# Design review: a helical minibinder for a YhcH/YjgK/YiaL family protein

The starting design was a 63-residue minibinder that laid two helices against a YhcH/YjgK/YiaL family protein from Spirochaetia.

Target sequence: MLFDVLDTMEWYIPLYPLMRQVIGIMDRSLPHDDEPGQYLVDGIKYEVLSYANGKDAEIQQAREDQMHIVLEGEELISLQEDKDPSVVLIATEGRFVIFKAGEYYKSSLQVGSSNVVKKVVFTLTQPQS

Starting design: QSEIELFLKQIAHQFKHLLELYKELPGLSPEERKKFYEFLPRFFKKRAKEFEEIIEEYEKKKQ

A model of the two together, with the target as the first chain:
Amino acid sequence: MLFDVLDTMEWYIPLYPLMRQVIGIMDRSLPHDDEPGQYLVDGIKYEVLSYANGKDAEIQQAREDQMHIVLEGEELISLQEDKDPSVVLIATEGRFVIFKAGEYYKSSLQVGSSNVVKKVVFTLTQPQS
Amino acid sequence: QSEIELFLKQIAHQFKHLLELYKELPGLSPEERKKFYEFLPRFFKKRAKEFEEIIEEYEKKKQ
């Protein structure tokens, strides 16, 4: 799991070549204006999500390396290992989280009184070949 | 858990993630080595600055 500010996205291009496409899409504000749904733009897949946060959430597993960017609101994310959460962070506007494929996590958790979040999830692995 | 412990755990997982990405690279070319060497100092410098900010906030709250 990586956690950084959007201003540093270019630093990660050597590790994630598709980050170039993420930067291009974000500079055009496409996910911010998109309705919830699945998209394929410039050869990268992304999903726009909008939901209410709760006091509990289902454990999810990243099937691929994927980048989460909060567009509106905030959510608490906890990385799940064994019995206990090993990392807890607040995902807010201006930051990103990258999960490594196979990591387990909870998202959609309330932060204080904040109940709604809009985010985009980019698949950072190429679908081929 | 203290803010310091939470930050240290976060950093440990970030290093694990970077190590996994490094292991997945099919032998580094000279160009890939250069780019990776340029990335690492930036990454560490940013984390060190974040840690300094956490320590400063912790010291303020003790007063």

Helix 1 crossed the target's strands, with binder His17 lodged among target Met1, Leu2, Ile98, Phe99 and Lys100. Helix 2 covered a helical patch, where binder Phe39 met target Trp11, Tyr12 and Leu15. Salt bridges joined binder Glu24 to target Lys100 and binder Arg47 to target Asp4.

All structures and binding effects described here are model predictions, not experimental results. Each candidate was made from and compared with the reference, meaning the best design up to that point.

## Lys46→Gln

Lys46→Gln performed on a par with the starting design. In helix 2, the lysine had rested against target Thr8 and Trp11, whereas the shorter glutamine only grazed that area. Binder Glu50 gained a salt bridge to target Arg95, which may have offset the loss. The mutation was not kept.

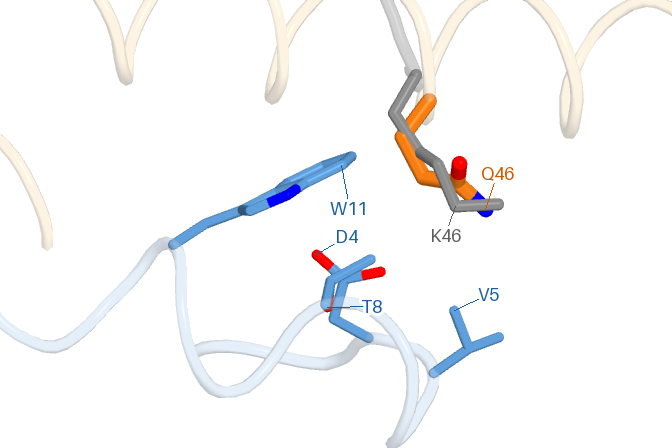
Lys46→Gln, with the old side chain in gray, the new one in orange, and target Asp4, Val5, Thr8 and Trp11 in blue. Dashes in these pictures mark polar contacts in a single prediction; the description keeps to bonds found in a majority of the models.

## Leu6→Asn

Leu6→Asn outperformed the reference in silico. The leucine, early in helix 1, had no lasting contact with the target, but asparagine hydrogen-bonded to the backbone of target Val88. A small amide suits an exposed strand backbone, and this bond probably explained the gain, although binder His17 lost its backbone bond to target Leu2. This candidate became the reference.

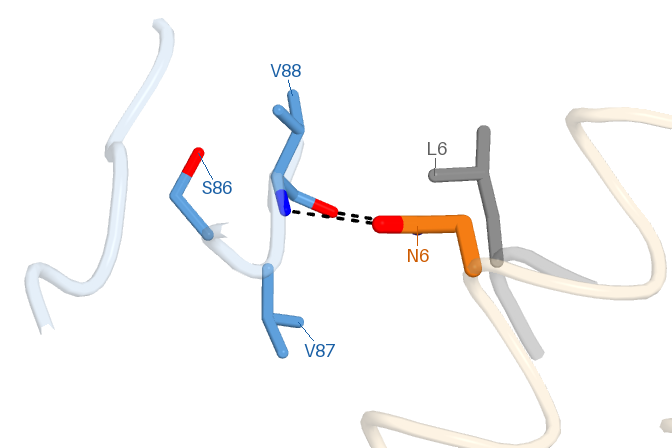
Leu6→Asn beside target Ser86, Val87 and Val88.

## Glu24→Ala and Phe43→Asp

Together, Glu24→Ala and Phe43→Asp underperformed by a wide margin and were dropped. The candidate could not be placed reliably on the target, so only the earlier contacts offered clues. Binder Glu24 had bridged to target Lys100, while binder Phe43, in helix 2, had lightly touched target Leu2, Trp11 and Tyr12. Removing the bridge or putting a charge beside that hydrophobic patch could each have been responsible.

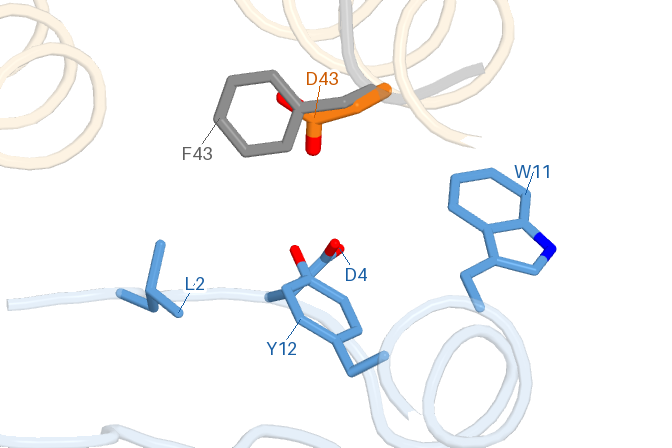
Phe43→Asp, with the candidate overlaid on the earlier pose, near target Leu2, Asp4, Trp11 and Tyr12.

## His13→Arg

With His13→Arg, the candidate matched the reference and did not replace it. Arginine preserved this helix 1 position's packing against target Met1, Leu79 and Val87 and added a salt bridge to target Glu103. The bridge brought no clear benefit, perhaps because water competes well for exposed charges.

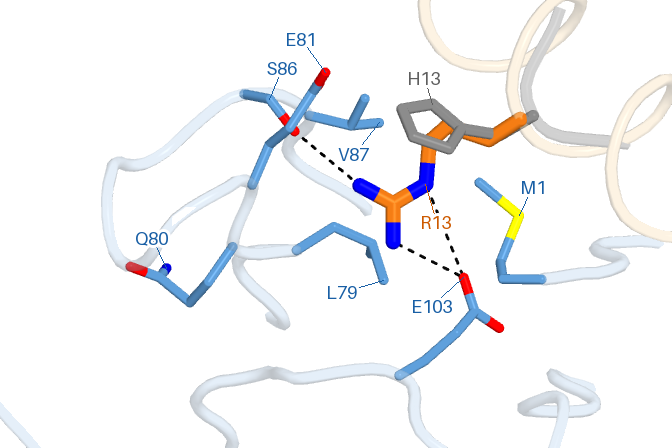
His13→Arg among target Met1, Leu79, Glu81, Ser86, Val87 and Glu103.

## Gln14→Leu

Gln14→Leu underperformed severely in silico and was discarded. From the middle of helix 1, glutamine had contacted target Met1 and Leu2 and hydrogen-bonded to the backbone of target Phe3. Leucine, whose side chain cannot make that bond, retained only the Leu2 contact. Other contacts shifted both ways, but leaving a backbone group without its partner was a likely cost.

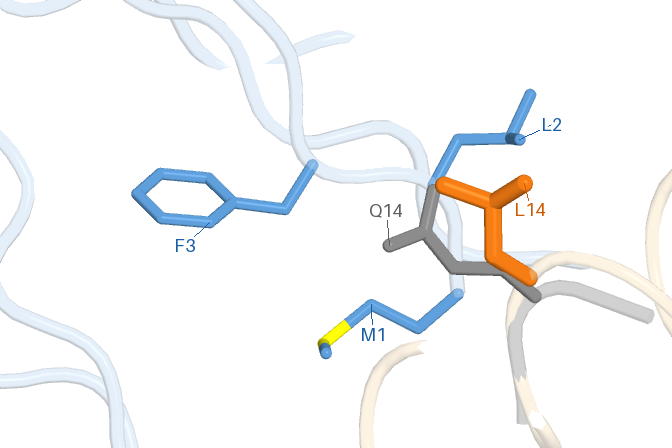
Gln14→Leu next to target Met1, Leu2 and Phe3.

## Gln14→Glu and Phe36→Val

The candidate combining Gln14→Glu and Phe36→Val outperformed the reference in silico. Unlike leucine, glutamate kept the hydrogen bond to the target's Phe3 backbone along with the Leu2 contact. In helix 2, the compact valine met both Pro14 and Leu15 of the target, where phenylalanine had met only Leu15.

Elsewhere, binder Lys46 gained a salt bridge to target Asp4, binder Gln10 settled against target Phe3, and binder Arg47 bonded to that residue's backbone. This suggested better seating of both helices, though neither mutation was tested alone. Both joined Asn6 in the new reference.

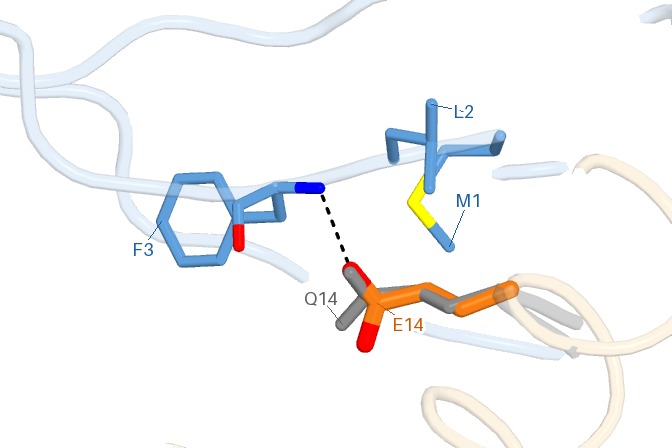
Gln14→Glu alongside target Met1, Leu2 and Phe3.

## His17→Tyr and Leu18→Phe

Pairing His17→Tyr with Leu18→Phe gave a candidate that greatly underperformed and was set aside. Tyrosine kept the hydrogen bond to target Tyr16 but lost the one to the target's Met1 backbone, as well as the Phe99 contact. Phenylalanine touched target Leu2, as leucine had. Binder Leu21 lost contact with target Tyr16 and Lys100, so added bulk at either position may have displaced helix 1. New contacts with target Glu81 evidently did not compensate.

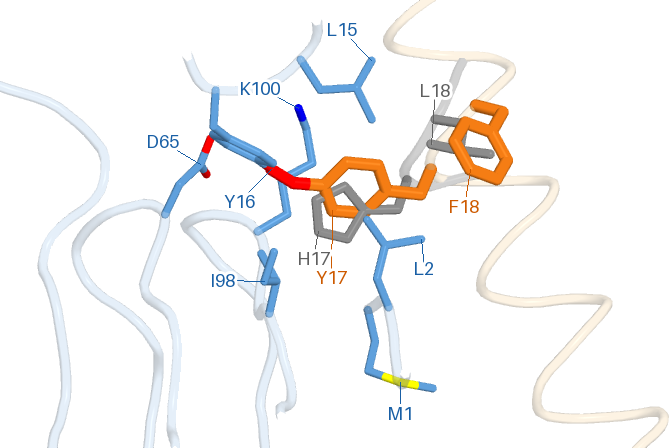
His17→Tyr and Leu18→Phe amid target Met1, Leu2, Leu15, Tyr16, Ile98 and Lys100.

## Lys9→Arg

Lys9→Arg made no appreciable difference and was not retained. Both side chains skimmed target Ser86 and Val87 from helix 1, with arginine also brushing Pro85. A swap that conserved charge at the rim presumably had little to alter.

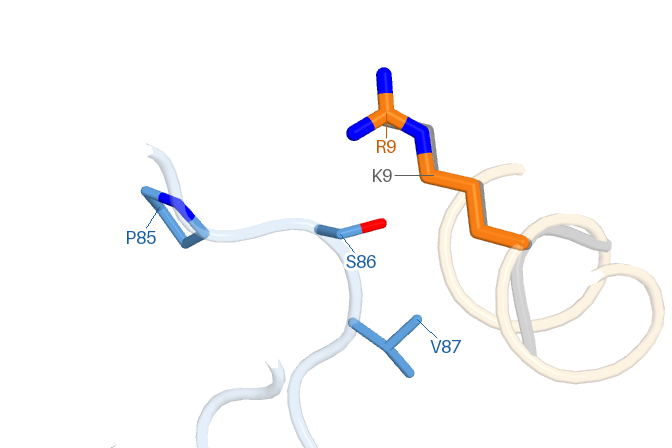
Lys9→Arg near target Pro85, Ser86 and Val87.

## Ile11→Leu

The Ile11→Leu candidate came out level with the reference, which stayed in place. Neither isomer made a persistent target contact from this helix 1 position.

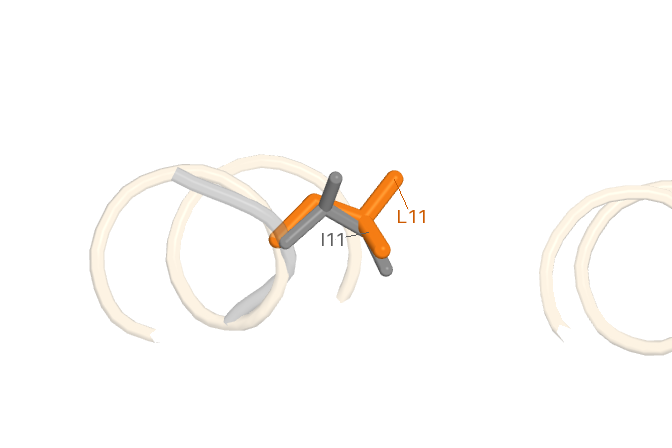
Ile11→Leu, with no target residue close enough to show.

## Gln1→Met

Gln1→Met left performance essentially unchanged and was not adopted. At the binder's N-terminus, glutamine had no regular partner and methionine only brushed target Ser86, apparently too lightly to matter.

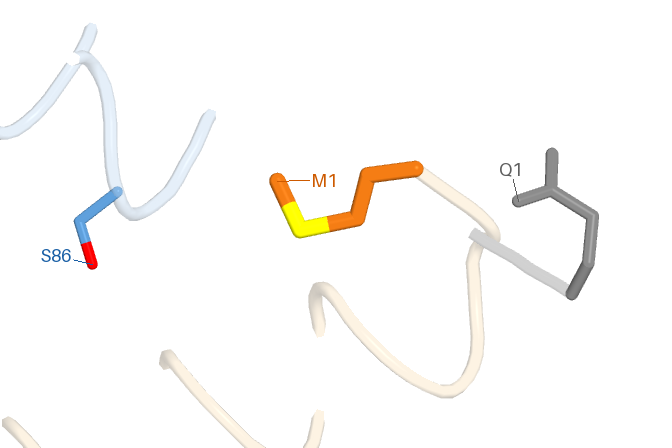
Gln1→Met near target Ser86, with the old binder overlaid on the new pose.

## Arg42→Lys

Arg42→Lys roughly tied with the reference, so arginine stayed. Both residues leaned from helix 2 onto target Trp11. Each offers an aromatic ring a long aliphatic stem and a positive tip, which may be why they were interchangeable.

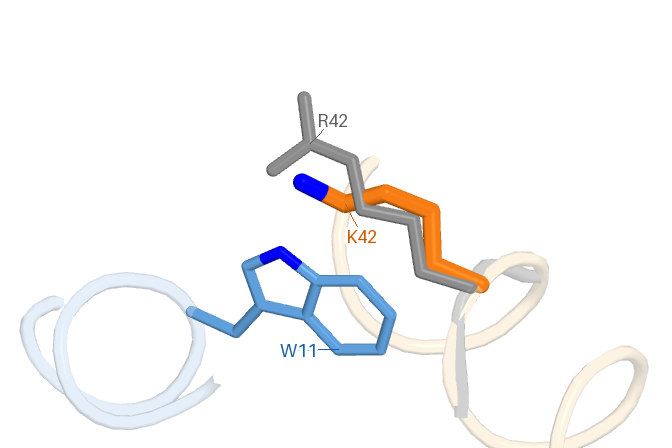
Arg42→Lys against target Trp11.

## Glu31→Lys

The charge reversal Glu31→Lys was neutral in silico and was not carried forward. Neither side chain engaged the target from this site early in helix 2.

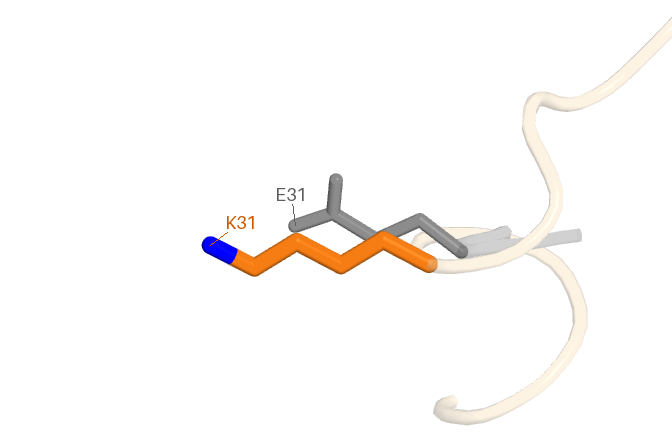
Glu31→Lys, with no target residue within drawing distance.

## His17→Asp and Arg42→Lys

His17→Asp with Arg42→Lys underperformed the reference and was rejected. Lys42 still lay against target Trp11 and had been neutral alone, which pointed to position 17. Aspartate kept the bond to the target's Met1 backbone and the Lys100 contact, but gave up the Tyr16 hydrogen bond and the packing against Met1, Leu2, Ile98 and Phe99. It also brought a negative charge near target Glu103. The backbone bond alone thus seemed insufficient at this site.

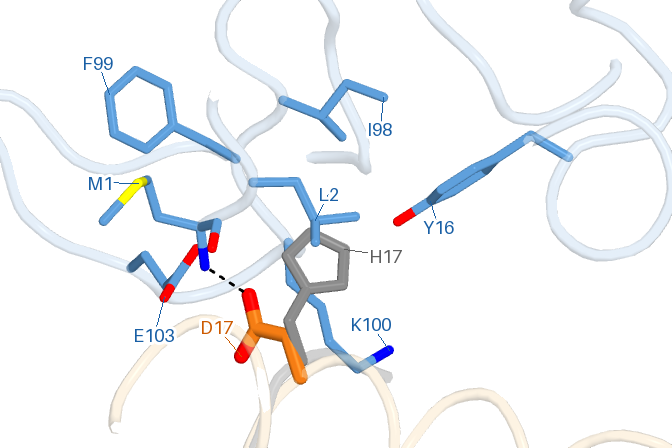
His17→Asp among target Met1, Leu2, Tyr16, Ile98, Phe99, Lys100 and Glu103.

## Leu28→Met and Arg42→Lys

Combining Leu28→Met with Arg42→Lys produced no real change, and the reference stood. Position 28, in the loop between the binder's helices, had no stable target contact with either side chain, and Lys42 again rested on target Trp11.

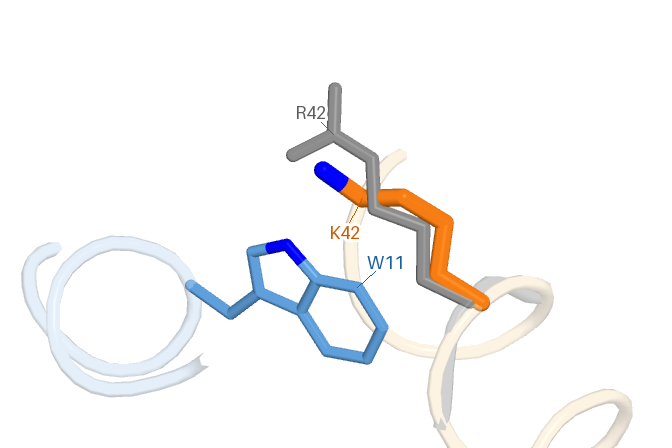
Arg42→Lys in the Met28 candidate, beside target Trp11.

## Arg47→Leu

Arg47→Leu underperformed heavily in silico and was not kept. Arginine had tied helix 2 to the target's first strand through a salt bridge with Asp4 and a hydrogen bond to the Phe3 backbone. Leucine could form neither and found no substitute. Neighbouring binder Lys46 also came away from target Thr8 and Trp11, suggesting that the arginine helped position this stretch of helix.

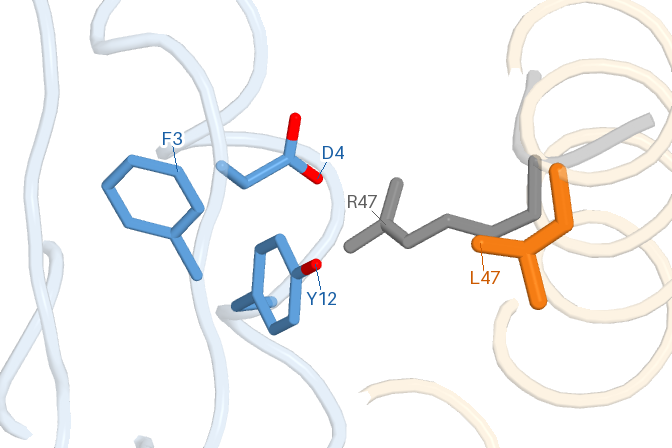
Arg47→Leu near target Phe3, Asp4 and Tyr12.

## Ile11→Leu and Arg42→Lys

Ile11→Leu and Arg42→Lys together matched the reference, as each had separately, and neither was adopted. Binder Leu11 remained clear of the interface, while Lys42 maintained the contact with target Trp11.

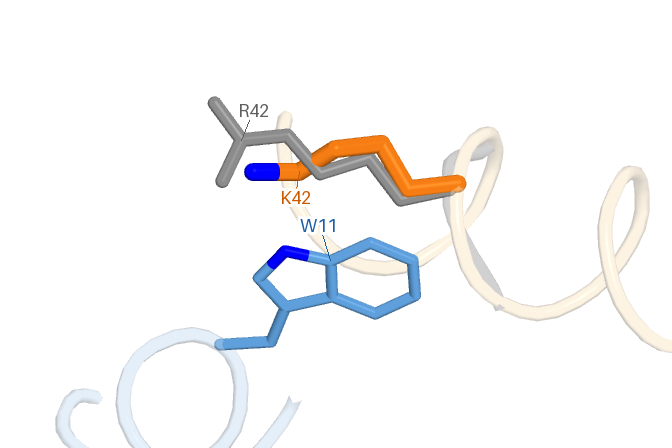
Arg42→Lys in the Leu11 candidate, beside target Trp11.

## Lys46→Met

With Lys46→Met, the design underperformed in silico, and lysine was retained. Methionine has a similar length but no charge: it lost the salt bridge to target Asp4 and the packing against Trp11, and only skimmed Thr8. Binder Glu50 gained a bridge to target Arg95, as it had with Gln46. Glutamine may have been tolerated earlier because Lys46 in the starting design had no Asp4 bridge to lose.

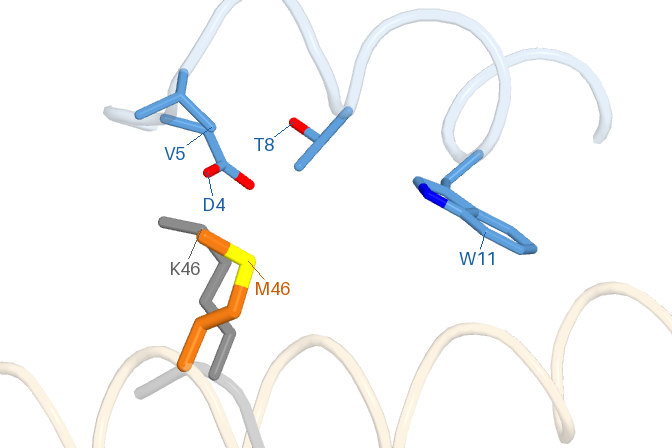
Lys46→Met beside target Asp4, Val5, Thr8 and Trp11.

## Final design: Leu6→Asn, Gln14→Glu and Phe36→Val

The best design carried Leu6→Asn, Gln14→Glu and Phe36→Val. It far outperformed the starting design in silico, and its interface was predicted with confidence.

Final sequence: QSEIENFLKQIAHEFKHLLELYKELPGLSPEERKKVYEFLPRFFKKRAKEFEEIIEEYEKKKQ

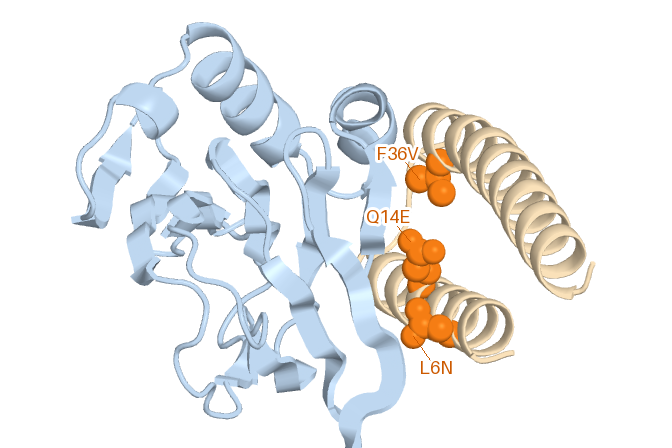
The final complex, with the target in pale blue, the binder in pale orange, and the side chains changed from the start as orange spheres.

## What this target wants from a binder

The predictions favored polar binder side chains that reached the backbone of the target's strands: Asn6 to Val88, and Glu14 or Gln14 together with Arg47 to Phe3. Histidine was preferred at position 17, where it combined close packing with hydrogen bonds to target Met1 and Tyr16. Positive charge at binder positions 46 and 47 suited target Asp4.

Hydrophobic binder residues Leu18, Leu21, Val36, Phe39 and Phe43 covered the target's Leu2 and its Trp11 to Tyr16 patch, and binder Glu24 paired with target Lys100, although none of these positions was tested alone. Binder position 42 accepted arginine or lysine, position 13 accepted histidine or arginine, and the mutations tried at 1, 9, 11, 28 and 31 mattered little.

The predictions argued against leucine at binder positions 14 and 47, methionine at 46 and aspartate at 17. On the less certain evidence of paired mutations, they also disfavored enlarging positions 17 and 18 together, and removing the Glu24 bridge while placing an acid at 43.